Side-chain swaps in a nanobody against phosphopantetheine adenylyltransferase

The target is phosphopantetheine adenylyltransferase: MKIAIYPGTFDPVTNGHYDLIKRAACMFEKLVIGVAESPSKATLFSLDERVALLRETCYELPNVSVEGFSGLLVDFATEQNASILVRGLRTTMDFEYEFGLTTMYRRLKPELESLFLTPSEEFAFLSSTLVREVAIHGGEIEQFVPGCVHQAVVAKVKAFKN

The starting nanobody, numbered sequentially like the target, is: QVQLVESGGGLVQAGGSLRLSCAASGFTVSDYNMAWFRRAPGKEREFVAYIRSKTGKTEYTDSVKGRFTISRDHAKNTVSLQMNSLRPEDTAVYYCAKIDAGDPDDYDYWGQGTRVTVSA

Backbone model:
């Protein structure tokens, strides 16, 4: 009986994230998407907005829930009774970063196992940073994000420029 | 823009001491859990020490416990690692890290590293 968490900023959630969410949801009895608060980071969307967009995106996935959190990830995992940490892995550089964090998590909460999923090939290039950069420069993002996210990004960028 | 810059590394004889410093910009150090990691030649990056943002509670990997002390200075917005009783096996590049559960494409979460070499 395994509960997994998938943490991230999701600013915004992309089709790459959603692909990974669907695949992880098939692997575990429950998947909790943990939306990290970033109080000093200039995010495009607030924590509440990011949570709301994820809940709308994942509406049809019955074993997926979305929770905002602050503080240390292992404490969040304890609160959610999670034993599995799911992360996406796109590059060798991602692995170096994530492996370093894994050594810390094992010290702090030995029962928390890290699992890494690679992206489907069609989403290997895709990130929230790419989406934000394309949108800020007036590029089309419809193919990169869920429909509700597309509308929200367009509106946010328009308001930001004013 | 988040940036972390480590300094204070160098060559030291076994039994000696060094103090590493990590200057942070783009965020307030006391708002985040902060950590030191290290990478020895031919090995993977490993956890060394961390300090919790709200409580100031610290934790260390077993091999450095009692010898290393992590601390922070809110006024200077820095994190430090005092390293005493250094051993040759402490030889590594040391990295300061902002601990965040964010997406991997935010590589600003740790610095370029500072080299520590401990001679026998």
């Amino acid at each position: 009986m395994k509960i997994a968490i998938y943490p991230g900023t999701f600013d915004p959630v992309t089709n790459g994230h959603y692909d990974l969410i669907k695949r992880a949801a098939c692997m575990f009895e429950k998947l909790v998407i943990g939306v990290a608060e970033s109080p000093s980071k200039a995010t495009l969307f607030s924590l509440d907005e990011r949570v709301a967009l994820l809940r709308e995106t994942c509406y049809e996935l019955p074993n997926v829930s979305v929770e905002g959190f602050s503080g240390l990830l292992v404490d969040f995992a304890t609160e959610q009774n999670a034993s599995i940490l799911v992360r996406g892995l796109r590059t060798t550089m991602d692995f170096e970063y994530e492996f370093g964090l894994t050594t810390m998590y094992r010290r702090l909460k030995p029962e928390l196992e890290s699992l890494f999923l690679t992206p489907s090939e069609e989403f290997a290039f895709l990130s929230s940073t790419l989406v934000r950069e394309v949108a800020i420069h007036g590029g089309e993002i419809e193919q990169f994000v869920p429909g509700c996210v597309h509308q929200a990004v367009v509106a946010k960028v328009k308001a930001f420029k004013n | 823009q988040v940036q972390l810059v480590e300094s204070g590394g160098g060559l030291v004889q076994a039994g000696g001491s060094l103090r590493l410093s990590c200057a942070a910009s783009g965020f307030t150090v006391s708002d985040y859990n902060m950590a030191w990691f290290r990478r020895a030649p031919g090995k993977e990056r490993e956890f060394v020490a961390y300090i919790r943002s709200k409580t100031g509670k610290t934790e260390y990997t077993d091999s450095v416990k009692g010898r290393f002390t992590i601390s922070r200075d809110h006024a200077k917005n820095t994190v430090s690692l005092q390293m005493n009783s250094l051993r040759p096996e402490d030889t590594a590049v040391y990295y300061c890290a902002k601990i965040d559960a964010g997406d991997p494409d935010d590589y600003d979460y740790w610095g370029q590293g500072t080299r520590v070499t401990v001679s026998a």

All structures and binding outcomes described here are computed predictions, not measurements.

The first step puts P104Y/Y109D into the binder's CDR3, giving a predicted better binder than the starting design. P104 only grazes the target, whereas Y104 rests against target R87 and L101 and hydrogen-bonds to target Y105. D109 turns a glancing contact with target K41 into a salt bridge. Either swap could explain the gain. Both enter the template, the best design so far, on which each new step is made.

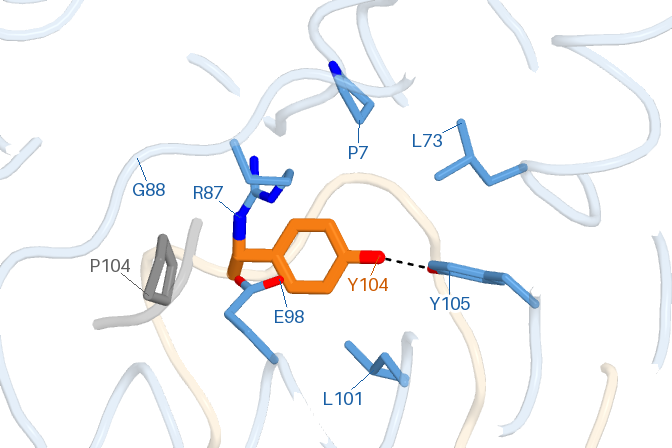
P104Y, with the old side chain in gray, the new one in orange, and target residues including R87, L101 and Y105 in blue. These views use one predicted model apiece and draw its polar contacts as dashes; the text counts only contacts that most of the models share.

Against the target, the A101F/D103Y variant is predicted to perform far worse than the template. Binder A101 sits against target F69 and L73; phenylalanine leaves L73 and spreads toward target A36 through P39. Y103 gives up the aspartate's salt bridge to target K41. Excess bulk, lost charge or both may be responsible.

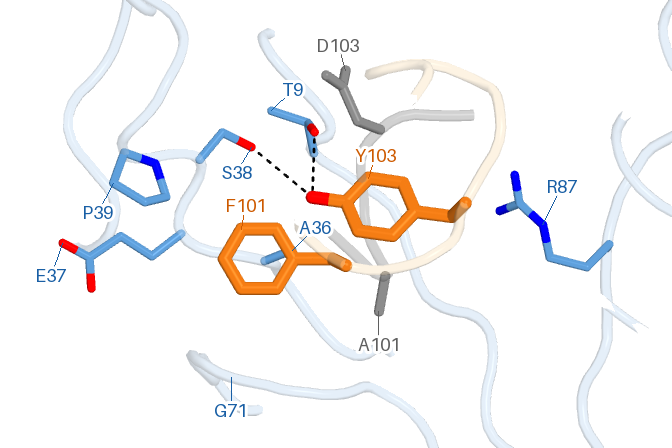
A101F/D103Y beside target T9, A36, P39 and R87.

All told, the A101V variant is expected to bind more weakly. Valine keeps target L73, trades F69 for P7 and adds a backbone hydrogen bond to target T9. Farther away, binder E44 and R45 lose contact with target F95 and Y97, so the cost may arise in the framework.

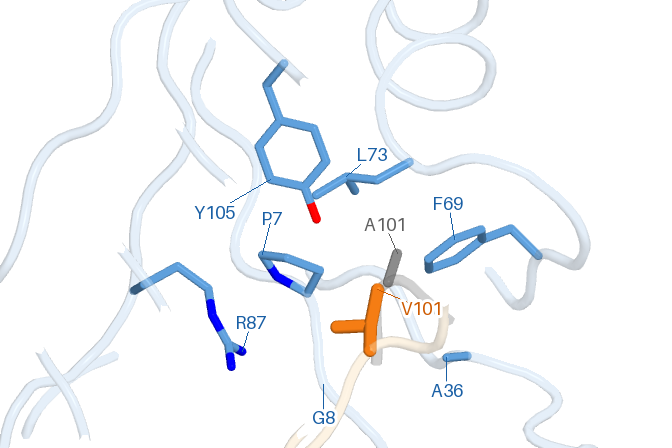
A101V among target P7, F69 and L73.

As far as predicted binding goes, G102A/D108G is about neutral. A102 loses the glycine's backbone hydrogen bond to target T9, binder A101 picks up target A36, and position 108 makes no lasting contact either way. The template is unchanged.

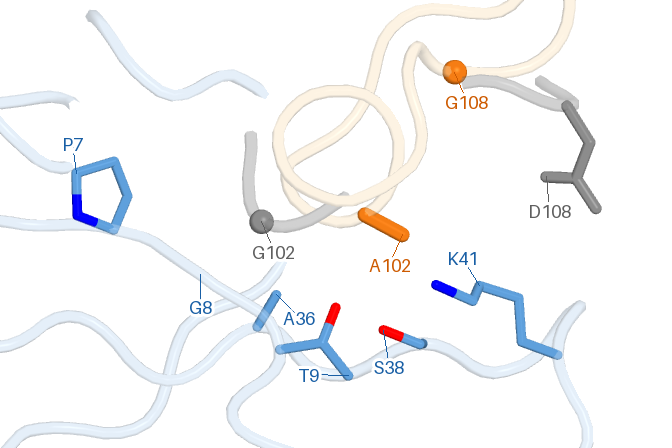
G102A/D108G with target T9, A36 and K41.

Introduced alone into the template, G102A produces a loss in modelled binding. The bond to target T9 again disappears, and binder Y32 loses its packing against target S40. Glycine may allow a loop shape that alanine strains. D108G apparently offsets this in the previous step, though the contacts do not establish how.

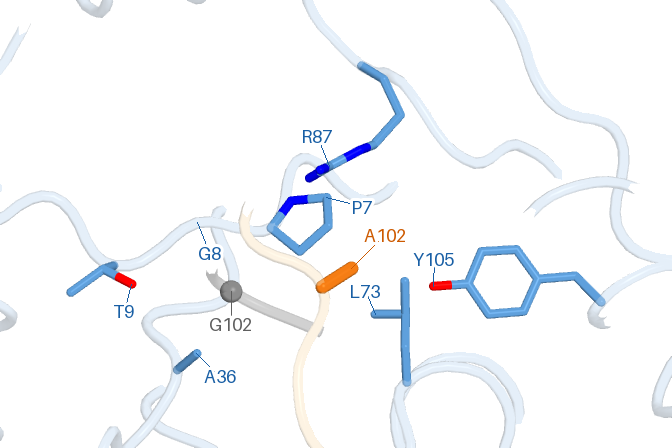
G102A near target P7, G8, T9 and R87.

D100Q/D109W yields a far poorer predicted binder than the template. Binder position 100 goes from marginal contact to nothing steady, and W109 forfeits the salt bridge to target K41 without finding a surface to cover. Removing two acids near that lysine plausibly hurts, but their shares cannot be separated.

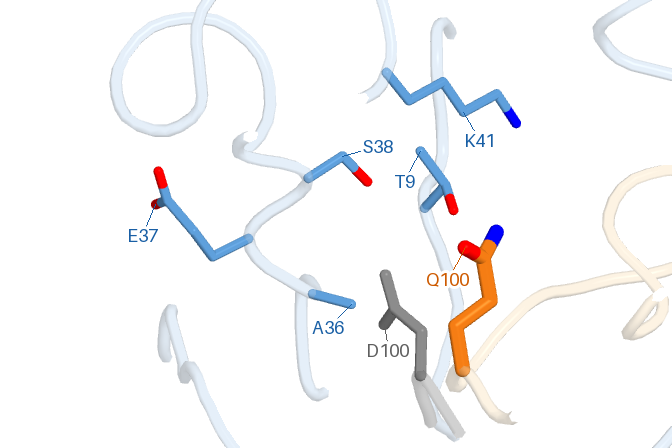
D100Q near target A36, E37, S38 and K41.

The N33S variant, altered in CDR1, is predicted to perform better against the target and becomes the template. Asparagine only brushes target G71 and L72, and serine has no stable contact. The smaller residue may let others settle: binder D100 now meets target G71, A101 meets target A36, and R45 forms a salt bridge with target E96.

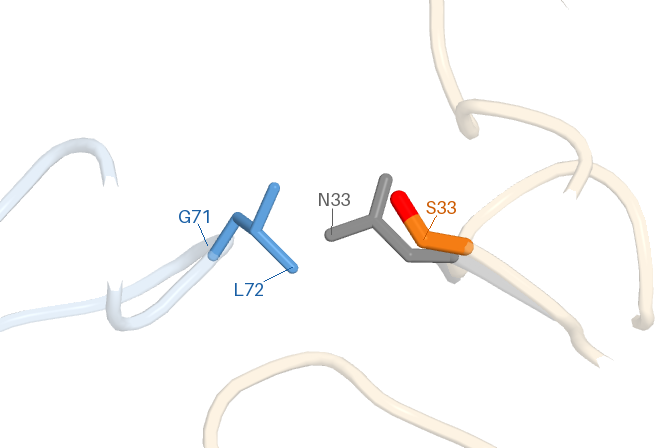
N33S beside target G71 and L72.

Overall, the D105Q variant binds more weakly in the prediction. Binder D105 makes a backbone hydrogen bond to target R90, while Q105 merely skims target T129. Binder D100 and A101 also lose their newly gained contacts, suggesting that the swap disturbs the seating of CDR3.

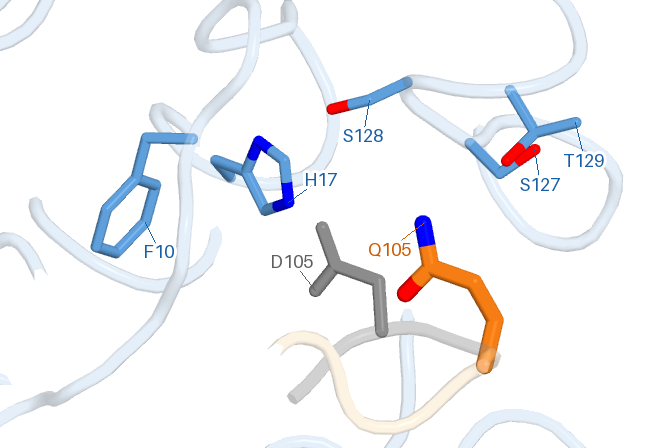
D105Q near target S127, S128 and T129.

For modelled binding, K98T/Y104D is strongly detrimental. T98 loses the lysine's hydrogen bond to target S40. In this template Y104 nestles among target P7, G8, A36, F69 and R87; D104 instead hydrogen-bonds to target Y6, H17 and R90. These polar bonds may be poor compensation for a buried ring, although either swap could carry the loss.

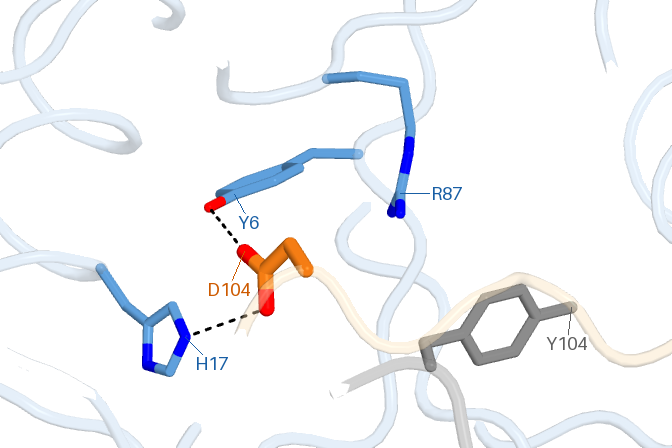
Y104D with target Y6, H17 and R87, the old binder overlaid on the new pose.

Introduced together, A101V/D105Q produce a predicted gain in binding, and both join the template. The binder shifts its pose. V101 keeps target F69, exchanges A36 and S70 for P7 and L73, and moves its backbone hydrogen bond from target G71 to T9. Q105 retains the backbone bond to target R90, lies along target Y97 and E98, and hydrogen-bonds to E98, an acid that would tend to repel aspartate. Each swap is unfavorable singly, so they seem to cooperate in the new pose, although the lone A101V step lacks N33S.

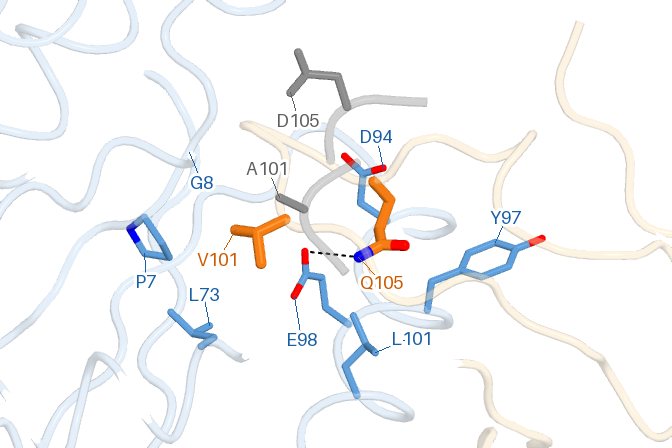
A101V/D105Q with target P7, L73, Y97 and E98, the old binder overlaid on the new pose.

E59R/Y107T gives what is predicted to be a far poorer binder. In the template, E59 in CDR2 forms a salt bridge with target R107, while binder Y107 hydrogen-bonds to target T91 and D94 and leans on M93 and Y97. The variant cannot be placed reliably, so its contacts are unknown. Facing one arginine with another and removing the ring are both plausible causes.

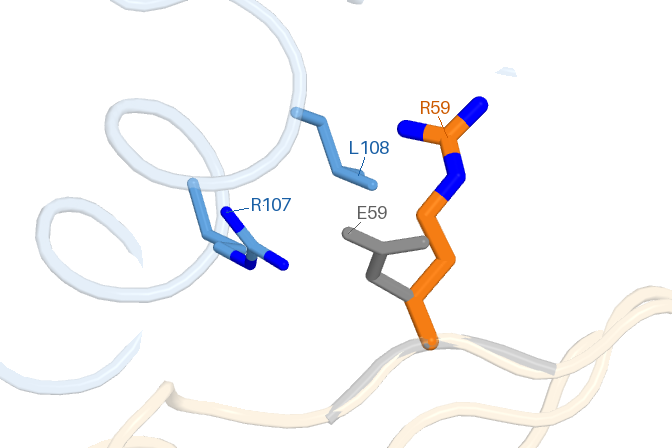
E59R beside target R107 and L108, the variant overlaid on the earlier pose.

Against the target, Y104S/Q105D performs far worse by prediction. Serine loses the tyrosine's packing along target G88, L89 and R90. D105 leaves target Y97 and E98 to hydrogen-bond with target S127 and T129. The new bonds apparently cannot replace what the two larger side chains supply.

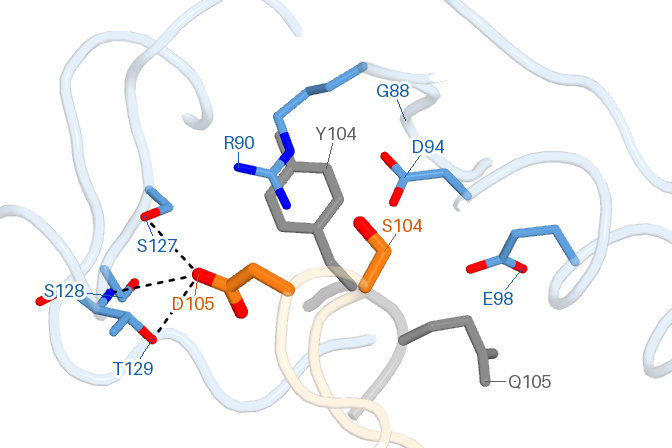
Y104S/Q105D with target R90, E98, S127 and T129, the old binder overlaid on the new pose.

All told, the Y32L/Y104R variant is expected to bind much more weakly. In CDR1, leucine touches target P39 but lacks the tyrosine's hydrogen bond to target S40. R104 abandons the target's G88 to R90 loop for Y97 and a salt bridge with D94. That charge pair seems insufficient to repay the combined losses.

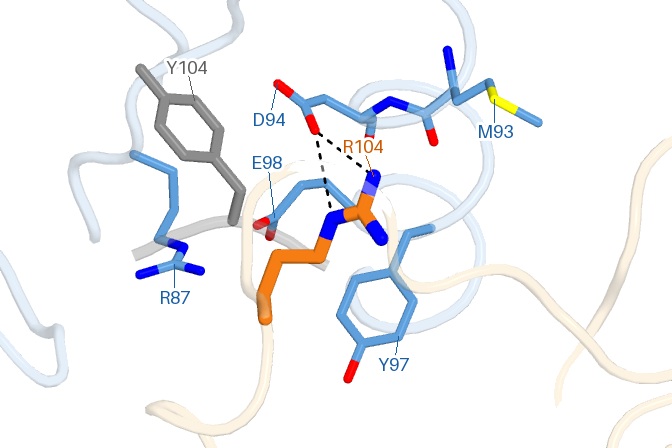
Y104R near target D94 and Y97, the old binder overlaid on the new pose.

As far as computed binding goes, E59Q/Y107L is severely detrimental. No dependable pose emerges, leaving only chemical inference. Glutamine lacks the charge that pairs binder E59 with target R107, and leucine has no hydroxyl to offer target T91 or D94. As with E59R/Y107T, neither position is isolated.

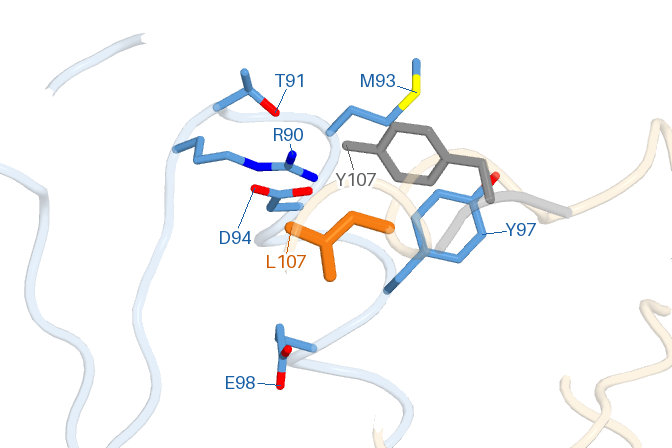
Y107L among target T91, M93, D94 and Y97, the variant overlaid on the earlier pose.

Introduced into the template, D103Y/Y104D produces a large predicted loss. Binder D103 hydrogen-bonds to the backbone of target T9 and F10 and to target H17 and S128, a polar site suited to a small carboxylate, while Y104 covers the target's G88 to R90 loop. Reversing acid and ring probably mismatches both sites, but the variant's placement is too uncertain to confirm this.

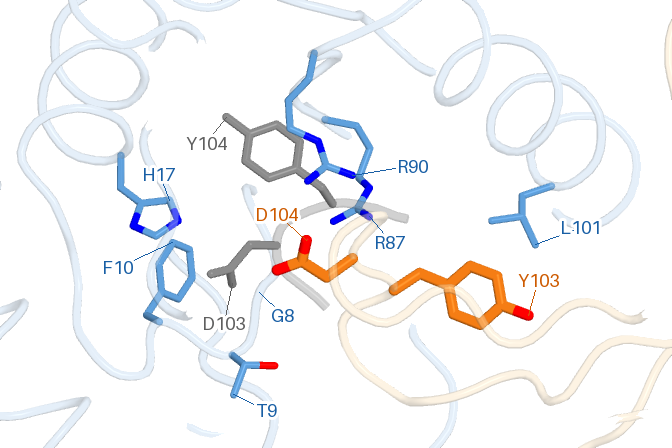
D103Y/Y104D with target T9, F10, H17 and R90, the variant overlaid on the earlier pose.

With D100Q/Y104M, the binder is predicted to be far poorer than the template. Q100 loses the salt bridge that D100 now makes with target K41. Of the tyrosine's packing partners, methionine keeps only target R90, and binder Q105 loses its packing against target E98. Lost charge and thinner packing may both contribute.

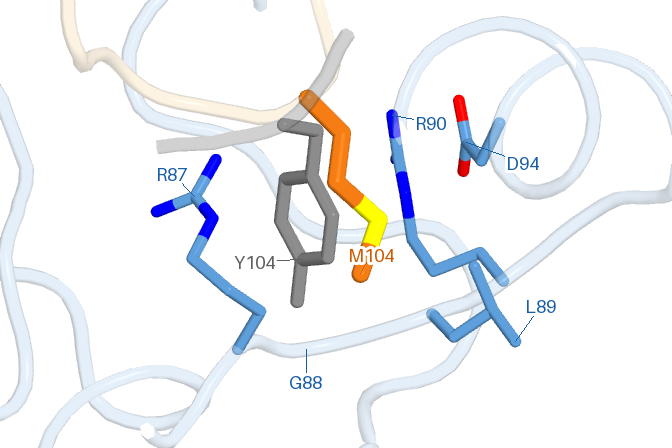
Y104M beside target G88, L89 and R90.

The R52S variant, changed in CDR2, is predicted to perform far worse against the target. Serine cannot replace the arginine's salt bridge to target D75 and finds no other steady partner. Binder D103 also loses its bonds to the target T9 and F10 backbone, and binder R45 its bond to target Y97. This single swap suggests that the salt bridge helps position the wider interface.

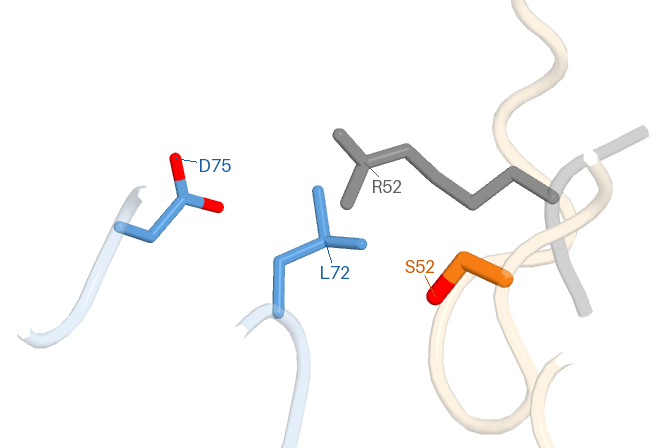
R52S beside target L72 and D75.

The best design overall carries N33S/A101V/P104Y/D105Q/Y109D. Its interface is modelled with confidence, and it is predicted to bind far better than the start: QVQLVESGGGLVQAGGSLRLSCAASGFTVSDYSMAWFRRAPGKEREFVAYIRSKTGKTEYTDSVKGRFTISRDHAKNTVSLQMNSLRPEDTAVYYCAKIDVGDYQDYDDWGQGTRVTVSA

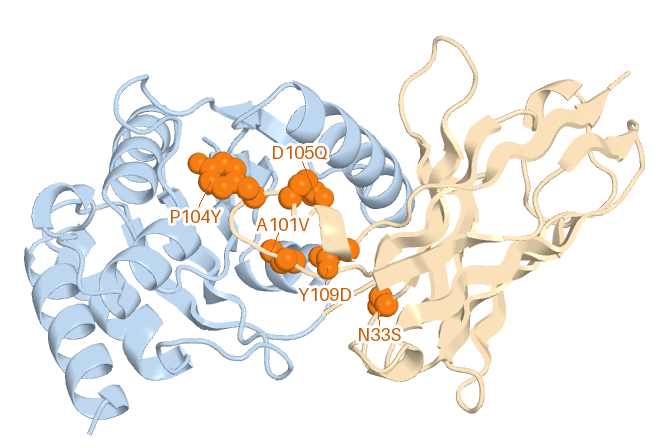
The final complex, with the target in pale blue, the binder in pale orange and the side chains that differ from the start as orange spheres.

For this target, the predictions favor a CDR3 that mixes small acids with close packing. Binder D100 pairs with target K41, and D103 fills the polar site around target T9, F10 and H17. Between them, V101 fits target P7, F69 and L73, favored when Q105 is there to reach target E98, and G102 probably keeps the loop pliable. Tyrosine is favored at binder 104, along target G88 to R90, and at 107, near target D94, although every replacement of either comes with a second swap.

Outside CDR3, the predictions favor a small residue at binder 33 and complementary charges, most clearly R52 opposite target D75 and less certainly E59 opposite target R107. Binder Y32 hydrogen-bonds to target S40, while F37, F47, Y50 and W110, never varied, cover the target helix from Y97 to L108. The predictions disfavor designs that break these charge pairs, put large rings at binder 101 or 103, or trade the tyrosines' packing for scattered polar bonds. They also favor judging loop swaps in combination, since a residue that costs binding in one modelled setting can help in another.